# Side-chain swaps in a nanobody designed against YoeB

The starting design is a 123-residue nanobody that sits against the mRNA interferase YoeB of Candidatus Daviesbacteria. Its CDR2 loop lies on a helical surface, CDR3 runs beside a strand near the target's N-terminus, and CDR1 adds a helical contact. All structures and binding effects here are model predictions, and experiments might show otherwise.

Target sequence: MKPMRPKQILYTSHFLRQIKKIPGEEKKLLGKFEKIFRQDCFDCRLKTHKLSGKLDGFWACSVSYKTRILFEVGKDNVVTLNDIGSHDIYK

Starting nanobody: EVQLVESGGGLVKPGGSLRLSCAASGFALSDYALAWFRQAPGKEREFVSAIYVLGGTDYADSVKGRFTISRDNAKNSLYLQMNSLRAEDTAVYYCAAQPGGSRESFGTPNAVWGQGTLVTVSS

Modelled complex:
């Protein structure tokens, strides 16, 4: 994957609601994730991969073993964070 | 209604410390990217530090290792702990909040800005 520094990160209302449900211990990992993601959303530590089928056009990456983020890459490297949670976010 | 109010500025000797506070009213800081900027007399406003929605942080090279940004969502407040202060840190410090974002998005009309608090570092 070619490195990509997001020009801007947008957060959907759904995403903002879901992060409030994340347990406190996982919230500590969100900060580390965001620092890496803002430098390169395709950094190998994030295990970013493109999705297909029902979620075609979306990407997934890992905050932790338990927690994943669903996002889109738009024009001009504008990135939108759509969902966060367990592997149930793929449903 | 929607407001950011800075406090904690003052006069301090080189090598000293200050803690700036920024209280928000009329909105929840937890949904926003938050930043500190500063402006010295006769200079353009410059980026100091940001804390983003997920808790990631960013610092200007000139303050990295000396300043620490933090927020307290329960108190709806943003903080800047400034250590090892230098004369070059003298400026009016502003807090800002922006939905979404990057360092450069604080320059858009959607950002909310405080009125500023003066920090003077002098012998």
């Amino acid at each position: 994957m070619k490195p990509m520094r997001p020009k801007q990160i947008l957060y959907t209302s759904h995403f903002l609601r879901q992060i409030k449900k994340i347990p406190g211990e996982e919230k500590k990992l969100l900060g580390k994730f965001e620092k890496i993601f803002r430098q390169d959303c395709f950094d190998c530590r994030l295990k970013t991969h493109k999705l297909s089928g029902k979620l075609d056009g979306f990407w997934a990456c890992s905050v932790s073993y338990k927690t994943r983020i669903l996002f889109e890459v738009g024009k001009d490297n504008v990135v939108t964070l759509n969902d966060i949670g367990s592997h149930d976010i793929y449903k | 209604e929607v407001q950011l109010v800075e406090s904690g500025g003052g006069l301090v000797k080189p090598g000293g410390s200050l803690r700036l506070s920024c209280a928000a009213s009329g909105f929840a800081l937890s949904d926003y990217a938050l930043a500190w900027f500063r402006q010295a007399p006769g200079k353009e406003r410059e980026f100091v530090s940001a804390i983003y929605v997920l808790g990631g942080t960013d610092y200007a090279d000139s303050v990295k290792g000396r300043f620490t940004i933090s927020r307290d969502n329960a108190k709806n407040s943003l903080y800047l702990q400034m250590n090892s202060l230098r004369a070059e840190d003298t400026a009016v410090y502003y807090c800002a909040a922006q939905p979404g974002g990057s360092r450069e998005s604080f320059g858009t009309p959607n950002a909310v800005w405080g009125q500023g608090t003066l920090v003077t570092v002098s012998s």

Numbering is sequential along each chain and follows no antibody scheme. In CDR2, Leu54 nestles among target Phe15, Ile19, Leu30 and Phe33, Val53 rests on target Tyr11, and the loop backbone hydrogen-bonds to target Glu34. In CDR3, Gly101 pairs its backbone with that of target Ile9. Each variant is made from, and compared with, the parent sequence, meaning the best design up to that point.

## 1. Serine in place of Gly56

When serine replaces Gly56, predicted binding improves greatly. Glycine offers only a backbone hydrogen bond to target Glu34. Serine keeps it, adds side-chain hydrogen bonds to target Glu34 and Arg38, and fits against target Gly31 and Lys35. A small hydroxyl group seems well suited to this charged stretch of helix.

Elsewhere, target Arg38 trades a hydrogen bond with binder Gly101 for a salt bridge with binder Asp58, and binder Ser105 bonds to target Gln8. Ser56 enters the parent sequence.

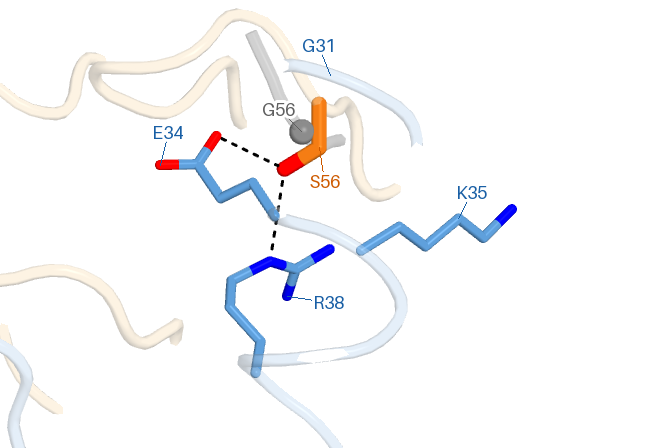
Serine (orange) in place of Gly56 (gray), with target Gly31, Glu34, Lys35 and Arg38 in blue. Only one of the repeated predictions is pictured each time, with dashes for its possible hydrogen bonds; the text goes by what most predictions agree on, which may be fewer bonds.

## 2. Tyrosine in place of Val53

In the variant with tyrosine in place of Val53, modelled recognition is far poorer. The ring still meets target Tyr11 and reaches target Leu16 and Ile19, but the position loses its backbone hydrogen bond to target Glu34. A salt bridge between binder Asp31 and target Lys20 also breaks, suggesting that the bulk displaces the surrounding loops. Valine stays.

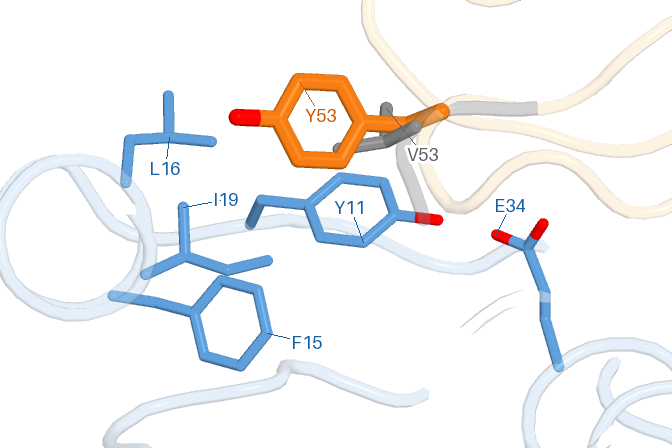
Tyrosine in place of Val53, with target Tyr11, Leu16, Ile19 and Glu34.

## 3. Alanine in place of Gly101, aspartate in place of Ser105

Judged against the parent sequence, alanine at 101 with aspartate at 105 confers diminished predicted binding. Alanine touches target Ile9 and Arg38 but lacks glycine's backbone bond to Ile9. Aspartate gives up serine's bond to target Gln8 and only grazes target Lys7. Either swap could be responsible, and neither is kept.

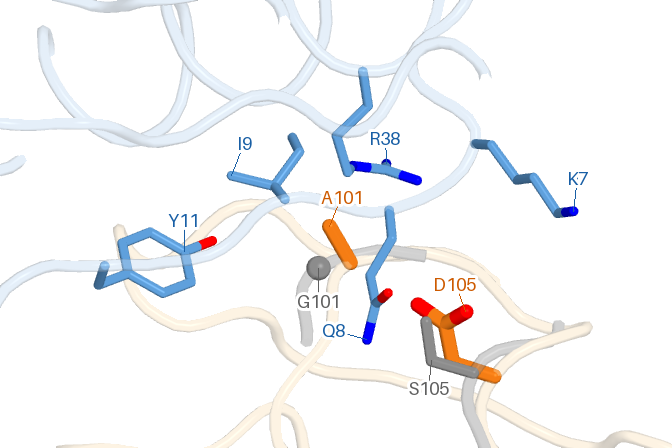
Alanine at 101 and aspartate at 105, with target Lys7, Gln8, Ile9 and Arg38.

## 4. Serine in place of Gln98

When serine is introduced in place of Gln98, computed binding improves. Glutamine only brushes target Gln8, serine makes no lasting target contact, and binder Ser105 loses its bond to that same target residue. The contacts do not explain the gain. Ser98 is carried forward.

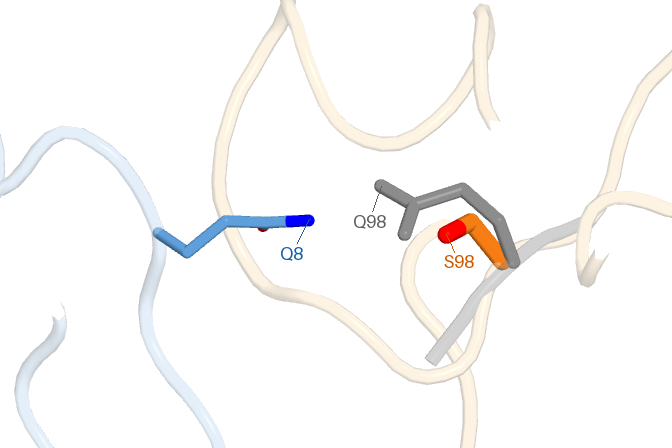
Serine in place of Gln98, with target Gln8.

## 5. Tyrosine in place of Val53, with Ser98 present

With tyrosine in place of Val53 in the updated parent sequence, predicted recognition is again far poorer. The ring lies against target Tyr11 and Leu16, while the backbone bond to target Glu34 disappears and binder Asp31 loses hold of target Leu16 and Lys20. The repetition supports a size limit here, and the swap is dropped.

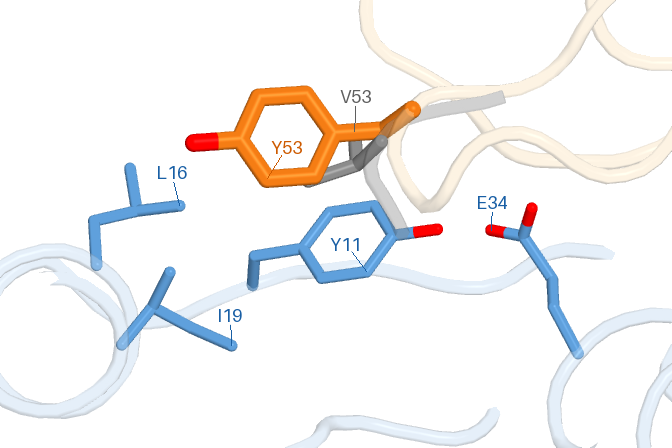
Tyrosine in place of Val53, with target Tyr11, Leu16, Ile19 and Glu34.

## 6. Glycine in place of Pro109

Relative to the parent sequence, glycine in place of Pro109 confers essentially no change in modelled binding. Neither residue has a stable contact with the target, and proline's rigidity appears to matter little here. The parent sequence stands.

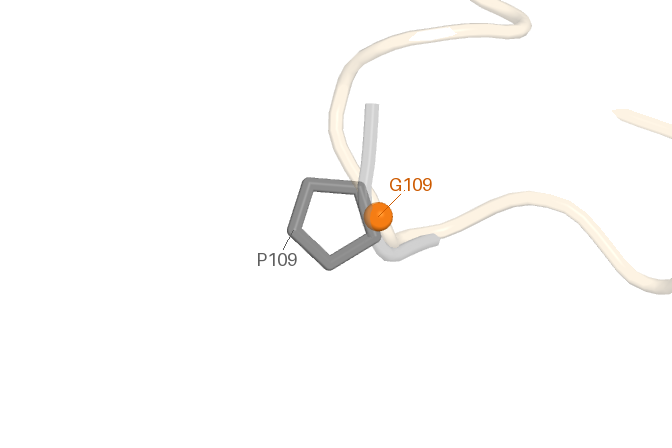
Glycine in place of Pro109, with no target residue near enough to draw.

## 7. Phenylalanine in place of Tyr52, threonine in place of Ser102

When phenylalanine at 52 and threonine at 102 are introduced together, predicted binding improves. Phenylalanine lies against target Glu34 and Arg38 just as tyrosine does. Threonine retains serine's hydrogen bond to target Gln8, loses one to the backbone of target Lys7, and gains packing against target Gln8 and Ile9. The backbone of binder Thr57 also bonds to target Lys35.

Threonine's extra methyl group may tighten the fit along the strand, but neither swap is tested alone. Both join the parent sequence.

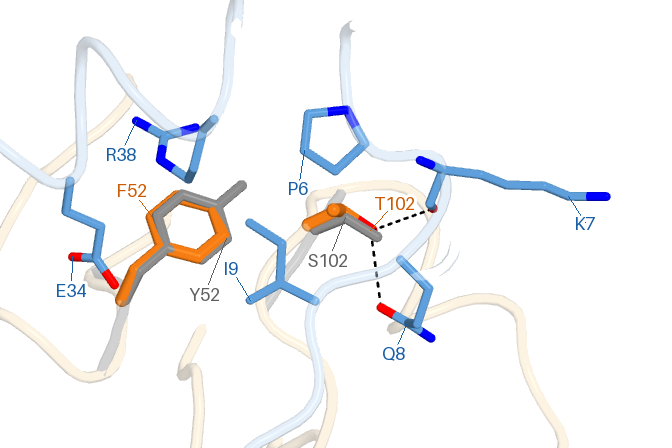
Phenylalanine at 52 and threonine at 102, with target Gln8, Ile9, Glu34 and Arg38.

## 8. Arginine in place of Ser56

In the variant with arginine in place of Ser56, computed recognition is far poorer. No reliable pose emerges, so the new contacts are unknown. A long, positive side chain plausibly fits badly where serine sits close to target Lys35 and Arg38. Serine is retained.

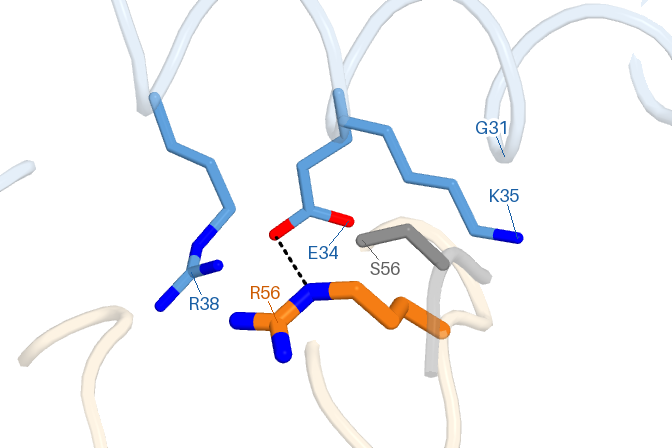
Arginine in place of Ser56, with target Gly31, Glu34, Lys35 and Arg38.

## 9. Phenylalanine in place of Gly100

Compared with the parent sequence, phenylalanine in place of Gly100 gives about the same predicted binding. Glycine skims the target strand from Gln8 to Tyr11, whereas the ring settles on Gln8 and Leu10. Binder Thr102 loses its bond to target Gln8, perhaps offsetting the new packing. The swap is not adopted.

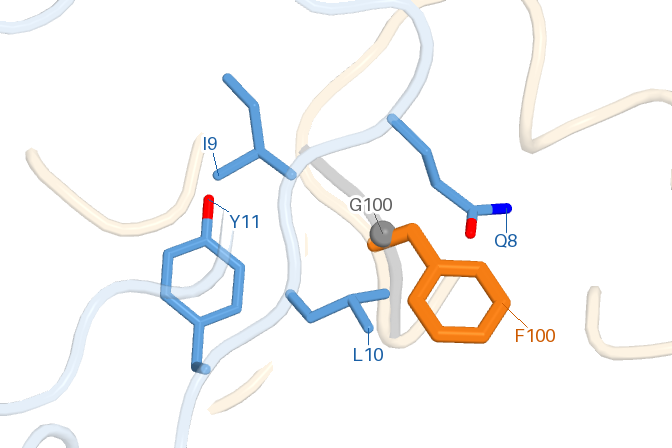
Phenylalanine in place of Gly100, with target Gln8, Ile9, Leu10 and Tyr11.

## 10. Leucine in place of Gly101

When leucine replaces Gly101, modelled binding weakens sharply. The backbone bond to target Ile9 survives and leucine adds contact with target Ile9 and Tyr11, but binder Thr102 no longer bonds to target Gln8. The loop probably runs too close to the strand to hold a side chain without strain. Glycine stays.

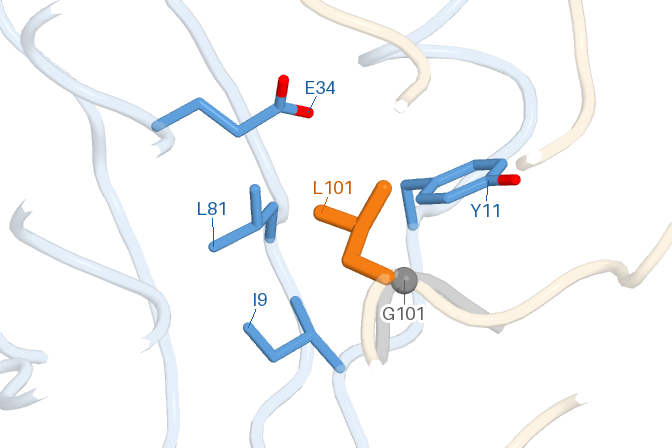
Leucine in place of Gly101, with target Ile9, Tyr11, Glu34 and Leu81.

## 11. Lysines in place of Gly55 and Gly101

In the variant with lysines at 55 and 101, predicted recognition is far poorer. Lys55 preserves the backbone bond to target Glu34, while Lys101 leans on target Tyr11 and forfeits the pairing with target Ile9. Binder Leu54 also exchanges contact with target Phe15 for Tyr11. The leucine variant casts suspicion on position 101, though the two effects cannot be separated. Both swaps are discarded.

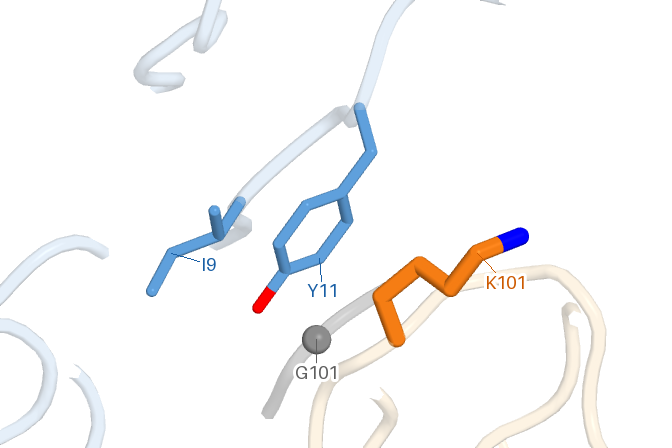
Lysine in place of Gly101, with target Ile9 and Tyr11.

## 12. Tyrosine in place of Gly55

Judged against the parent sequence, tyrosine in place of Gly55 confers no appreciable change in computed binding. The backbone bond to target Glu34 persists, and the ring reaches target Lys27 and Leu30. There seems to be room here, but little reward for filling it. The parent sequence keeps glycine.

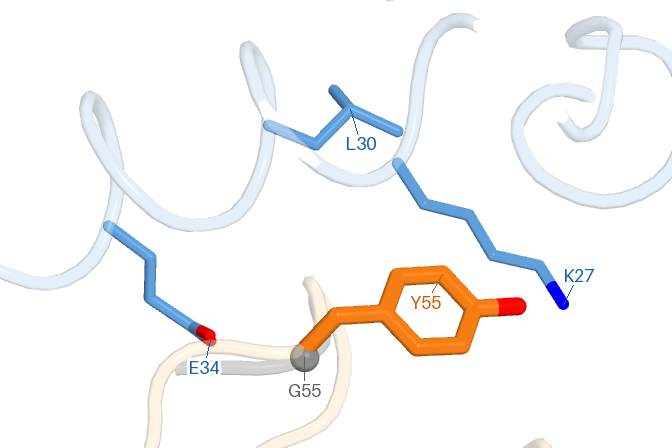
Tyrosine in place of Gly55, with target Lys27, Leu30 and Glu34.

## 13. Glutamine in place of Thr57

When glutamine replaces Thr57, predicted binding is essentially unchanged. Both residues bond to target Lys35 through their backbone, which likely explains why the side chain matters little. Threonine remains.

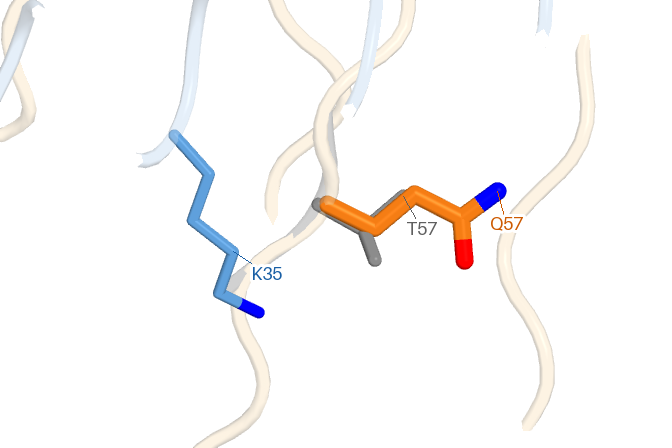
Glutamine in place of Thr57, with target Lys35.

## 14. Alanines in place of Gly100 and Gly101

In the variant with alanines at 100 and 101, modelled recognition is poorer. Ala100, like glycine, scarcely meets the strand. Ala101 keeps the backbone bond and presses on target Ile9 and Tyr11, but binder Thr102 loses its bond to target Gln8 and its packing against Ile9. Even a methyl group may crowd position 101, although that swap is not isolated. Neither alanine is kept.

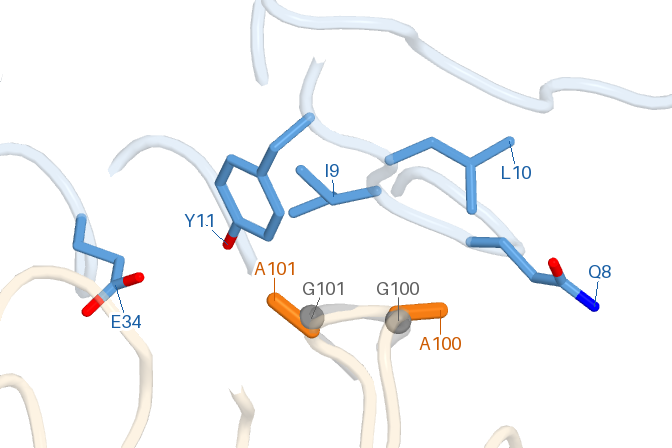
Alanines at 100 and 101, with target Gln8, Ile9, Leu10 and Tyr11.

## 15. Glutamine in place of Asp58

Set against the parent sequence, glutamine in place of Asp58 leaves predicted binding about the same. The salt bridge to target Arg38 dwindles to a glancing contact. The ion pair apparently contributes little, as is common when water competes for the charges. Aspartate stays.

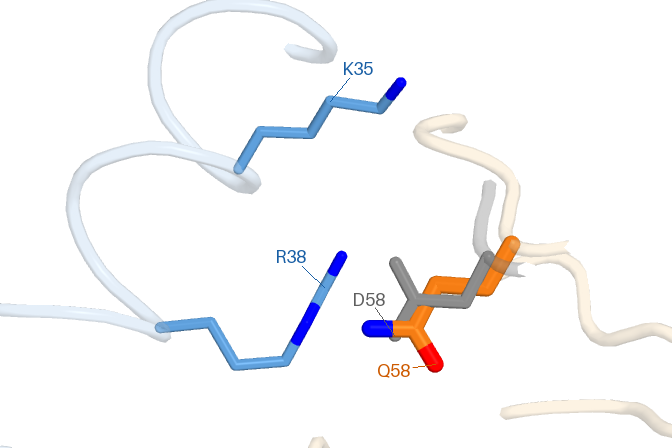
Glutamine in place of Asp58, with target Lys35 and Arg38.

## 16. Valine in place of Gly101

When valine replaces Gly101, computed binding is greatly weakened. Valine contacts target Gln8, Ile9 and Arg38, and its backbone bonds to Arg38 instead of Ile9. In CDR1, Asp31 parts from target Leu16 and Lys20, suggesting that the branched side chain shifts the whole nanobody. The swap is set aside.

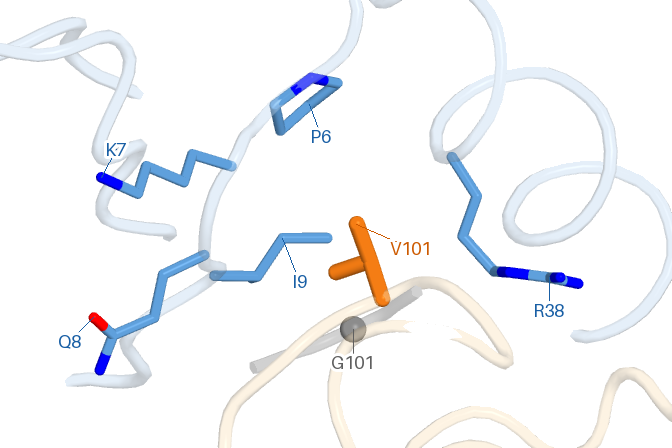
Valine in place of Gly101, with the earlier binder overlaid on the new pose beside target Gln8, Ile9 and Arg38.

## 17. Isoleucine in place of Thr108

In the variant with isoleucine in place of Thr108, predicted recognition is about the same. Threonine has no consistent target contact, while isoleucine just reaches target Gln8, to which binder Ser105 regains a hydrogen bond. These additions seem too peripheral to matter, and the parent sequence is unchanged.

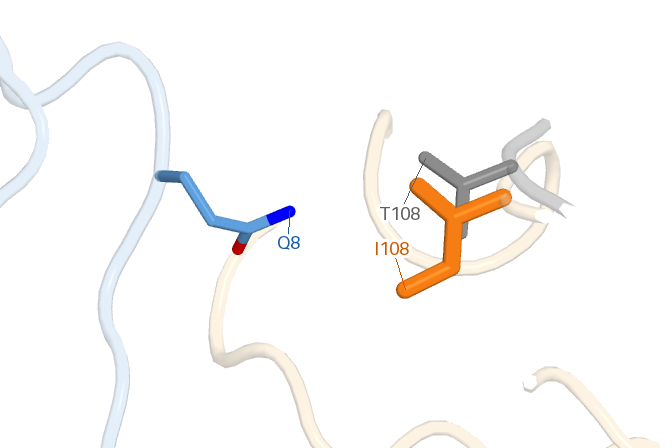
Isoleucine in place of Thr108, with target Gln8.

## 18. Tyrosine in place of Gly101

Relative to the parent sequence, tyrosine in place of Gly101 confers greatly diminished modelled binding. Tyrosine spreads over target Pro6 through Ile9 and Arg38, bonding to the Pro6 backbone. However, the backbone pairing with target Ile9 is lost, and binder Thr102 lets go of the strand. The new contacts seem a poor substitute for the close approach that glycine allows, and glycine is retained.

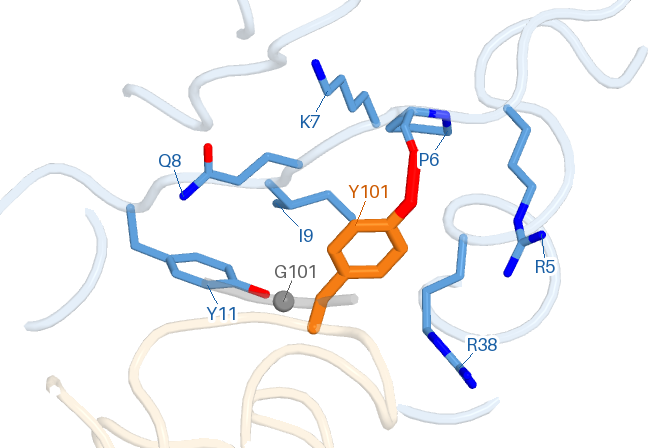
Tyrosine in place of Gly101, with target Pro6, Lys7, Gln8, Ile9 and Arg38.

## 19. Arginine in place of Glu104, methionine in place of Ser105

When arginine at 104 and methionine at 105 are introduced together, predicted binding is essentially unchanged. Arginine gives up glutamate's salt bridge to target Arg5 and lies against target Lys7, a like charge. Methionine meets target Gln8 more fully than serine does, while binder Thr102 loses its bond there and gains contact with target Lys7. These effects may cancel, or each may be small. Neither swap is carried forward.

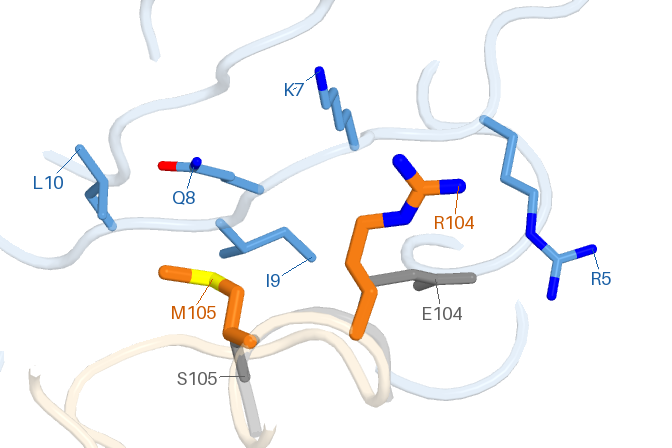
Arginine at 104 and methionine at 105, with target Arg5, Lys7 and Gln8.

## The final design and what YoeB asks of a binder

The best design overall is variant 7, which differs from the start by Phe52, Ser56, Ser98 and Thr102. Its predicted binding is far better than that of the starting design, and its interface is modelled with confidence.

Final nanobody: EVQLVESGGGLVKPGGSLRLSCAASGFALSDYALAWFRQAPGKEREFVSAIFVLGSTDYADSVKGRFTISRDNAKNSLYLQMNSLRAEDTAVYYCAASPGGTRESFGTPNAVWGQGTLVTVSS

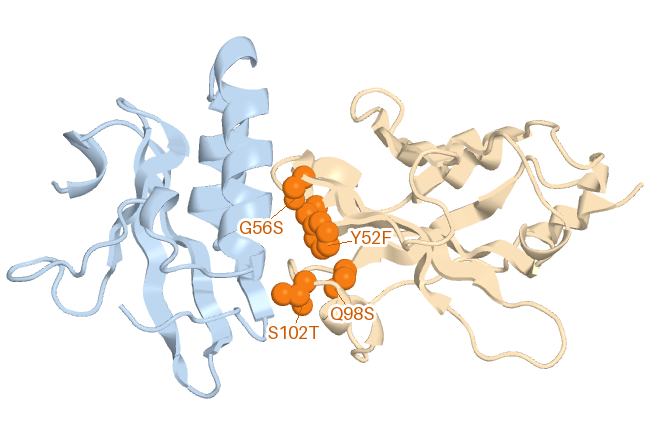
The final complex, with the target pale blue, the binder pale orange and side chains that differ from the start as orange spheres.

On the target's helices, the predictions favor a closely fitted CDR2 whose backbone bonds to target Glu34. The clearest gain comes from a small, polar serine at binder position 56, which engages target Glu34 and Arg38. A compact valine suits position 53. Binder Leu54 covers the hydrophobic patch and an aromatic ring sits at 52, although no variant removes either feature.

Along the target's strand, the predictions favor glycine at binder position 101, paired with the backbone of target Ile9. They also favor Thr102 together with Phe52, and Ser98 for reasons the contacts leave open. Binder positions 55, 57, 58, 100, 104, 105, 108 and 109 each tolerate a swap without predicted benefit.

The swaps to avoid are tyrosine at 53, arginine at 56 and any of the side chains tried at 101. Against this target, the predictions favor small residues wherever the backbones draw close, even when a larger one would touch more of the surface.